# Editing a minibinder against a hydrogenase maturation protease

The target is a hydrogenase maturation protease from unclassified Chloroflexota.

Target sequence: MGKFVVGIGNVLLRDEGIGCHVVHALEESALADVEIIDGGTCPDVLQLLGDADKLVIVDAVEGGGMPGQIYRFRPEDITLERKLVLSLHDTSLTDSLRLMQLWHNVGETVIIGVEPRELSWGLELSPELQERMPQIIHAILEELNNTNPKGEMKC

Starting binder: SELLREIRDFYSEMLELVGGHEFLRRQVERDYRTLIDFFRELGANSEADQRIARRAMRYMRRRFERRLQ

Computed backbone of the complex, before any changes:
Amino acid sequence: MGKFVVGIGNVLLRDEGIGCHVVHALEESALADVEIIDGGTCPDVLQLLGDADKLVIVDAVEGGGMPGQIYRFRPEDITLERKLVLSLHDTSLTDSLRLMQLWHNVGETVIIGVEPRELSWGLELSPELQERMPQIIHAILEELNNTNPKGEMKC
Amino acid sequence: SELLREIRDFYSEMLELVGGHEFLRRQVERDYRTLIDFFRELGANSEADQRIARRAMRYMRRRFERRLQ
Repeated sequence: MGKFVVGIGNVLLRDEGIGCHVVHALEESALADVEIIDGGTCPDVLQLLGDADKLVIVDAVEGGGMPGQIYRFRPEDITLERKLVLSLHDTSLTDSLRLMQLWHNVGETVIIGVEPRELSWGLELSPELQERMPQIIHAILEELNNTNPKGEMKC
Repeated sequence: SELLREIRDFYSEMLELVGGHEFLRRQVERDYRTLIDFFRELGANSEADQRIARRAMRYMRRRFERRLQ
């Protein structure tokens, strides 16, 4: 079983492409023992990962915060946090996560969301999101190094 | 138009590059759809629009090349 980082987004819609830009930056770092996947606008890539110890998903998330705000949450939090809107171009990420968890043994899934500012046509991240790239990458690396067994940390 | 032809050529080139990799073929098709939507919504063949599309295609090609390594 392994560790995965999957970026989701539309690279042609500026900040909606944050997930793609982040995983592109991570690929240049040549991390060991982690498979880094630019999923683009195709979240059904999650159906093809197989079993995993850790899955980190990076996506644009409208959570009502300031542009560049970083959210960390689990798939089950999506239905409890009605203010979180995943993936501005497609709602199929939720379906892909449900199917993945039904068919595969995935130890832990964390979503790292980034609040967008600019959603117009273009490839460039807004200045706000570009400035937050180091913090987004740090959050991913923290999660990749987190090996807490499921269910132990309550209380 | 010239941009539309470039987008169609990109699609054909990427399908050949990824071969029989089912997931990568789906991504190629999604990237093609995204580029066509971009072309349709702008309607104009300005140099700025062409530069955005060409940069996007270069980015998308690098994505597939890295996945095939």

Every structure and binding outcome here is a computed prediction, with no measurement behind it.

## I52F

What does an aromatic ring do at position 52, in the binder's third helix?

Prediction: Affinity rises. Isoleucine only grazes target L12, G122 and L123, while phenylalanine rests against all three and W121, probably filling this nonpolar patch better. The mutant becomes the current lead.

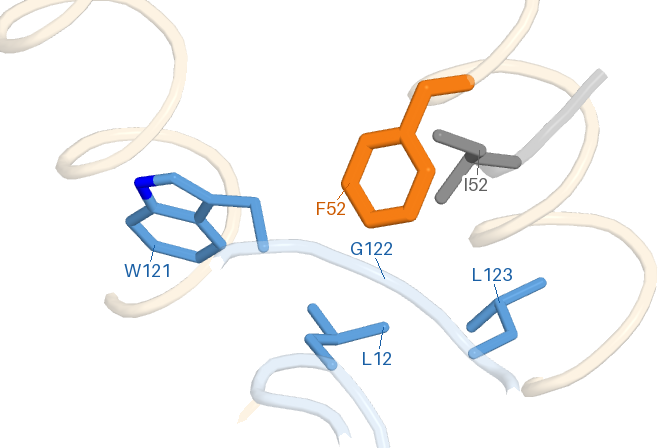
I52F beside target L12, W121, G122 and L123, with the old side chain gray, the new one orange and target residues blue. Only one of the repeated predictions is pictured each time, with dashes for its possible hydrogen bonds; the description keeps to bonds found in a majority of the models.

## F52W

What about a larger ring?

Prediction: The edit is deleterious. Tryptophan keeps target W121 and G122 but loses L12 and L123, suggesting that it fits poorly beside the leucines. F52 stays.

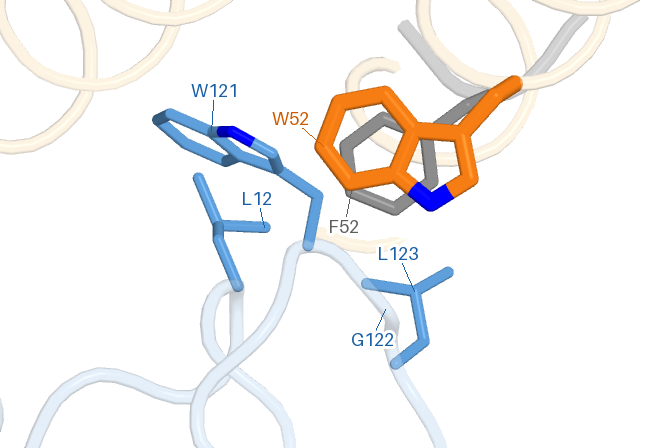
F52W with target L12, W121, G122 and L123.

## F52H/R55F

How do histidine at 52 and phenylalanine a turn away fare?

Prediction: Affinity falls sharply, and no reliable complex emerges. Histidine makes position 52 more polar, while R55F removes a salt bridge to target E124. Either could be responsible.

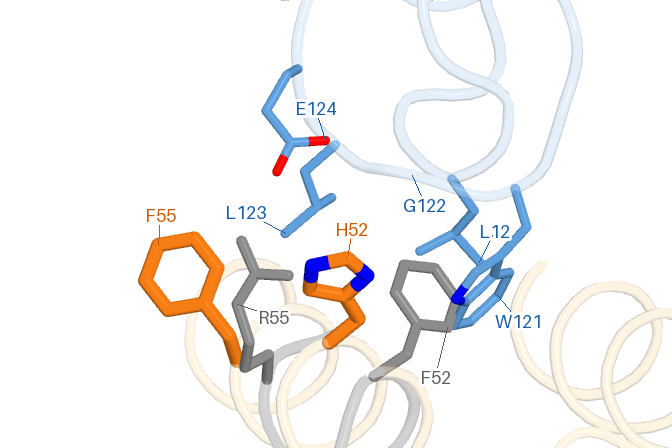
F52H/R55F with target L12 and W121 through E124.

## R30D/T34L/Y59I

What follows from a charge reversal and a leucine in the second helix, plus isoleucine in the third?

Prediction: Together they are deleterious. Binder D30 hydrogen-bonds to target T41 but lacks arginine's packing against T41 and C42. Binder L34 trades target W121 for N10, and I59 loses target V11. These losses may all contribute.

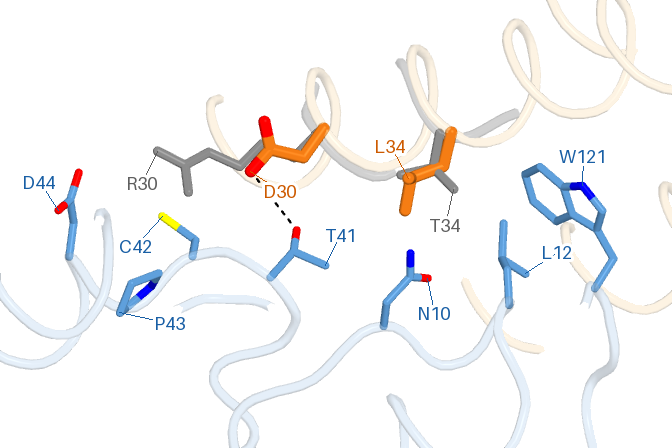
T34L and R30D with target N10, L12, T41 through D44 and W121.

## T34I/L42Q

How does the second helix take isoleucine at 34 and glutamine at 42?

Prediction: The pair is beneficial and joins the current lead. Isoleucine keeps threonine's contacts with target L12 and W121 and adds N10 and T41. Position 42 merely brushes W121 either way, so I34 is the likelier contributor, though it is not tested alone.

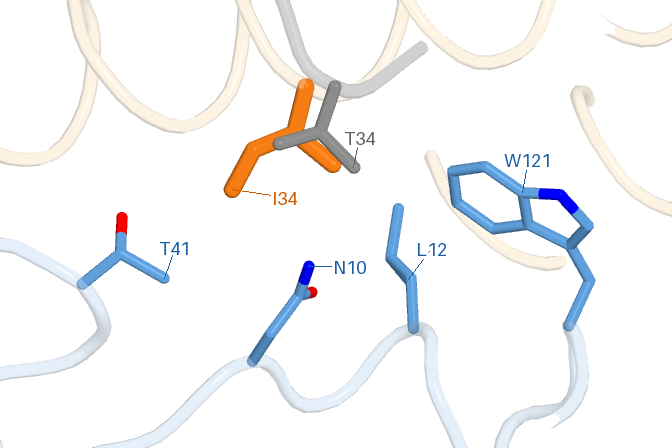
T34I with target N10, L12, T41 and W121.

## D31F

What happens when second-helix D31, which has no stable target contact, becomes phenylalanine?

Prediction: Affinity drops. The ring reaches target L12, but binder M60 loses that residue and binder I34 loses target T41. The ring may crowd its neighbors, and D31 stays.

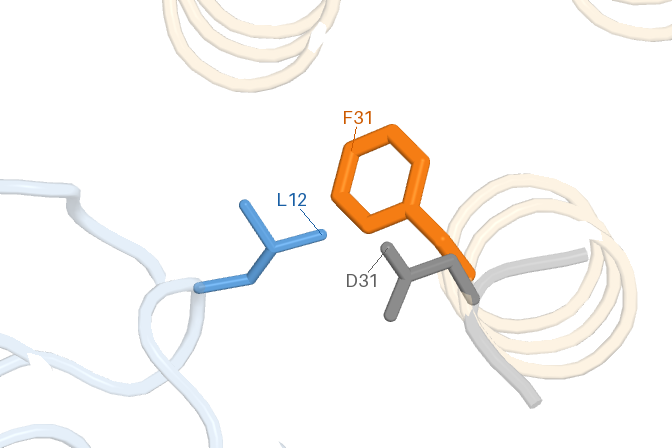
D31F with target L12.

## R67N

What does a short, neutral side chain do near the third helix's end?

Prediction: Binding weakens. Binder R67 forms a salt bridge and a backbone hydrogen bond with target D38, whereas asparagine makes no lasting contact. Leaving those interactions unreplaced plausibly explains the cost.

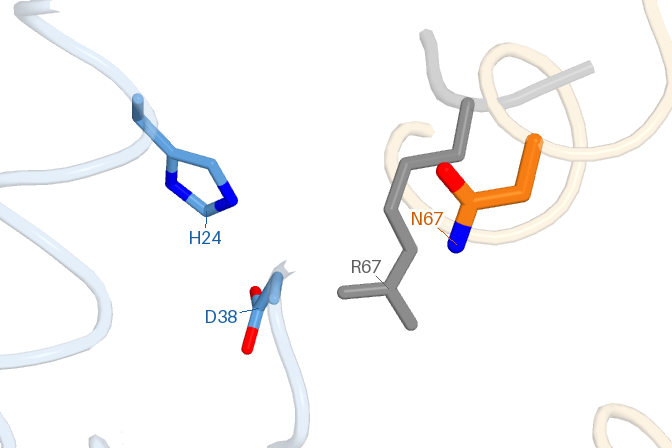
R67N with target H24 and D38.

## Q27S/F52N

How do smaller polar residues fare in both contacting helices?

Prediction: They are strongly deleterious. Binder S27 still meets target C42 but loses glutamine's hydrogen bond to the G39 backbone. Binder N52 only skims target L12 and G122 through E124, losing W121. Both sites lose something, so neither takes sole blame.

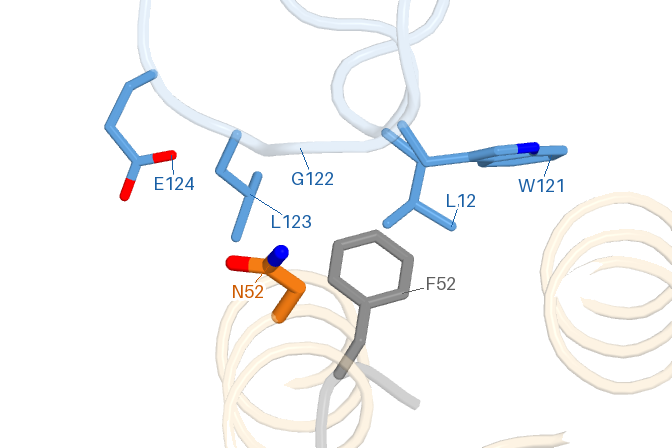
F52N with target L12 and W121 through E124.

## F38I/A56W

What if the binder gives up a ring at 38 and gains one at 56?

Prediction: Affinity falls steeply, with no dependable bound model. In the current lead, F38 lies against target W121 and A56 against target L12. Isoleucine may cover W121 poorly, or tryptophan may not fit in alanine's space.

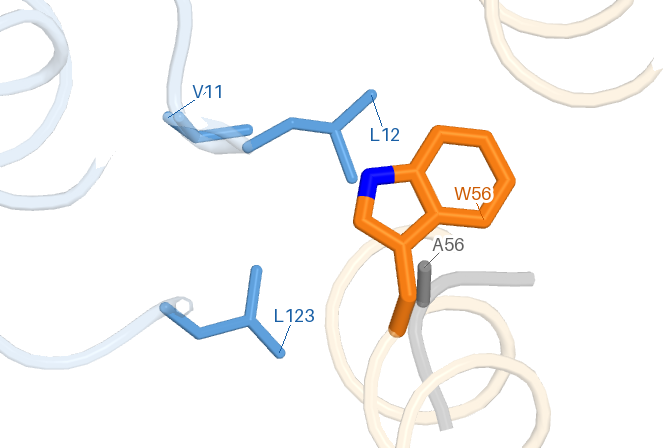
A56W with target V11, L12 and L123.

## F23I/E47P/A56G

What comes of isoleucine in the second helix, with proline and glycine in the third?

Prediction: Affinity rises, and all three edits enter the current lead. Binder position 23 keeps target V45 and L48 while exchanging I37 and G39 for D44 and Q47. Binder G56 makes only slight contact with target L12, which binder F52 now meets firmly. Position 47 has no regular target partner before or after, though proline can suit a helix's start. Individual contributions remain unresolved.

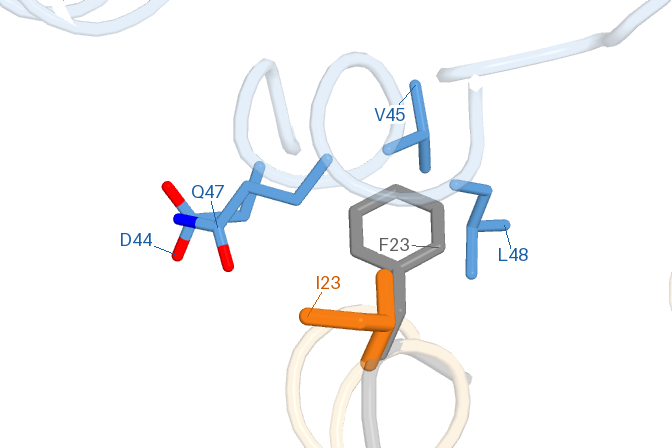
F23I with target D44, V45, Q47 and L48, the old binder laid onto the new pose.

## F38K

How does lysine serve at binder position 38?

Prediction: It is strongly deleterious. Lysine still touches target W121, but binder E41 loses its hydrogen bond to that residue and binder Q42 its packing. A flexible, charged chain probably supports this cluster less well than a flat ring.

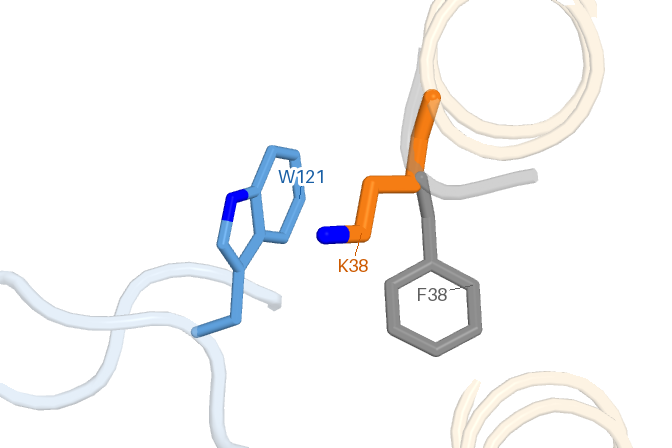
F38K with target W121.

## R55Y/G56A

What do tyrosine at 55 and a return to alanine at 56 bring?

Prediction: Affinity declines. Tyrosine keeps target L123 but cannot form arginine's salt bridge to E124. Alanine regains target L12 while binder I34 loses it. Either change could matter, and R55 and G56 remain.

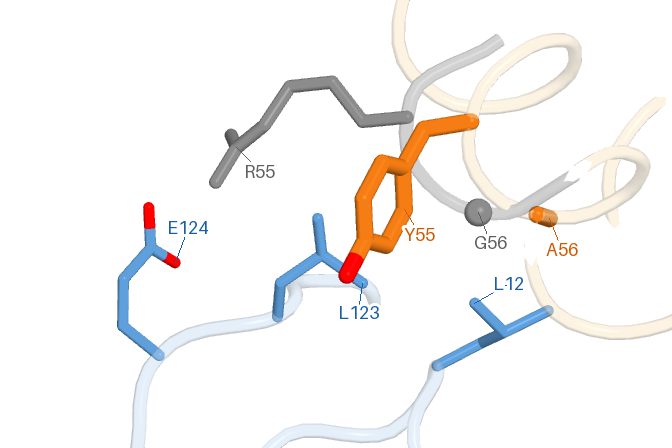
R55Y/G56A with target L12, L123 and E124.

## I23L/Q27L

How do two leucines fare in the second helix?

Prediction: The mutant binds less well. Binder L23 retains only target L48, giving up D44, V45 and Q47. Binder L27 touches target C42 but lacks the amide that hydrogen-bonds to the D38 and G39 backbone. Shape and polarity may both count.

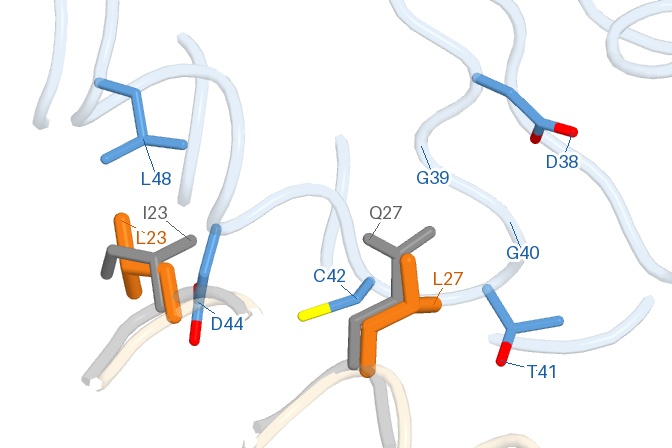
I23L/Q27L with target D38 through C42, D44 and L48.

## A44G/R67L

What about glycine in a binder loop and leucine at 67?

Prediction: The combination is beneficial and becomes the current lead. Position 44 stays clear of stable target contact. R67, no longer bridging to target D38, only grazes I37 and L48, and leucine similarly grazes I37 and D38. Binder Y59 gains packing against target H24 and D38, but binder R63 loses its D38 salt bridge. The contacts offer no clear explanation.

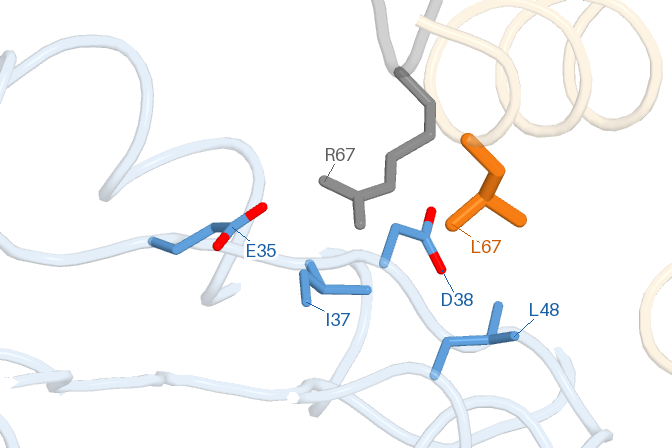
R67L with target E35, I37, D38 and L48.

## Q27E/D31L/R63I

What happens when binder position 27 gains a charge while 31 and 63 lose theirs?

Prediction: Affinity drops sharply, leaving no trustworthy complex. Glutamate cannot donate Q27's hydrogen bond to the target G39 backbone. Leucine replaces an aspartate that just brushes target T41, and isoleucine removes a positive charge beside target D38 and G40. Their effects cannot be separated.

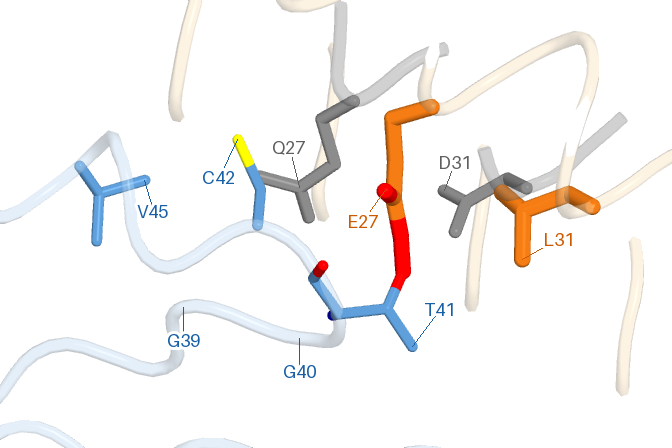
Q27E and D31L with target G39 through C42 and V45.

## F38L/R63Y

How do leucine at 38 and tyrosine at 63 compare with the current lead?

Prediction: They are strongly deleterious, and the binding arrangement is uncertain. The binder loses both its ring against target W121 and its arginine beside target D38 and G40. Either loss could explain the result.

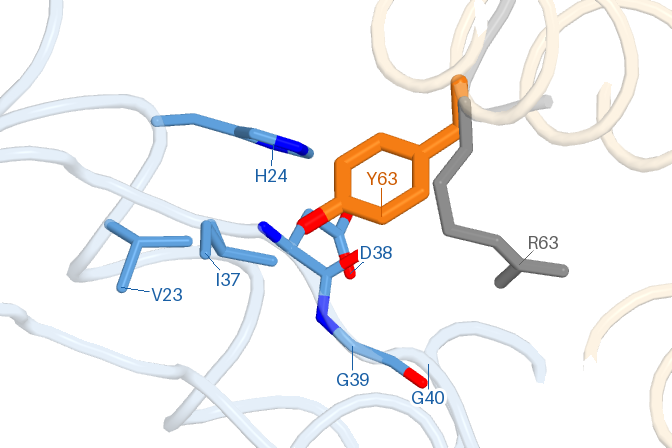
R63Y with target V23, H24 and I37 through G40, the mutant laid onto the earlier design's pose.

## What the target wants

The best design carries F23I/T34I/L42Q/A44G/E47P/I52F/A56G/R67L. Its predicted affinity is far above the starting binder's, and its interface is modelled with confidence.

Final binder: SELLREIRDFYSEMLELVGGHEILRRQVERDYRILIDFFREQGGNSPADQRFARRGMRYMRRRFERLLQ

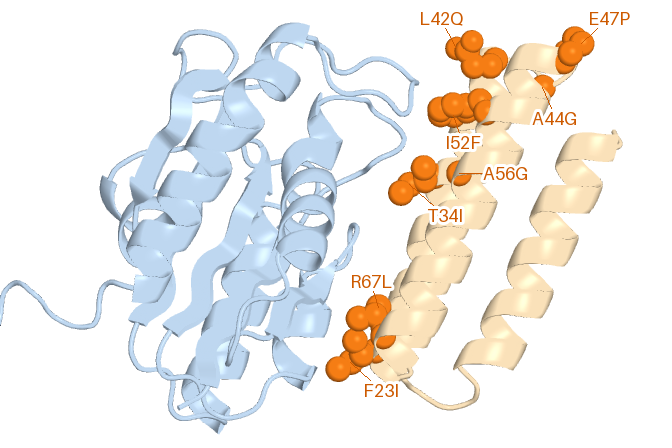
The final complex, with the target pale blue, the binder pale orange and side chains that differ from the start as orange spheres.

The predictions favor nonpolar coverage of the target loops bearing L12 and W121 through L123. Single edits support phenylalanine at binder position 52 over isoleucine or tryptophan, and at 38 over lysine. Binder I34 adds packing here, and E41 hydrogen-bonds to W121. Binder I23, against target D44, V45 and L48, and a tiny residue at 56 are also favored, though only in combination with other edits.

Around this packing, the models favor polar partners. Binder Q27 and R30 hydrogen-bond to the target backbone at G39 and T41, while Y59 and R63 meet target D38. Binder R26 and R66 form salt bridges with target D44 and E27, and R55 lies along target L123.

The predictions argue against polar residues at binder position 52, losing the ring at 38, bulk at 31 or 56, and asparagine at 67. Every mutant replacing binder Q27, R30, R55, Y59 or R63 also fares worse, although each carries other edits.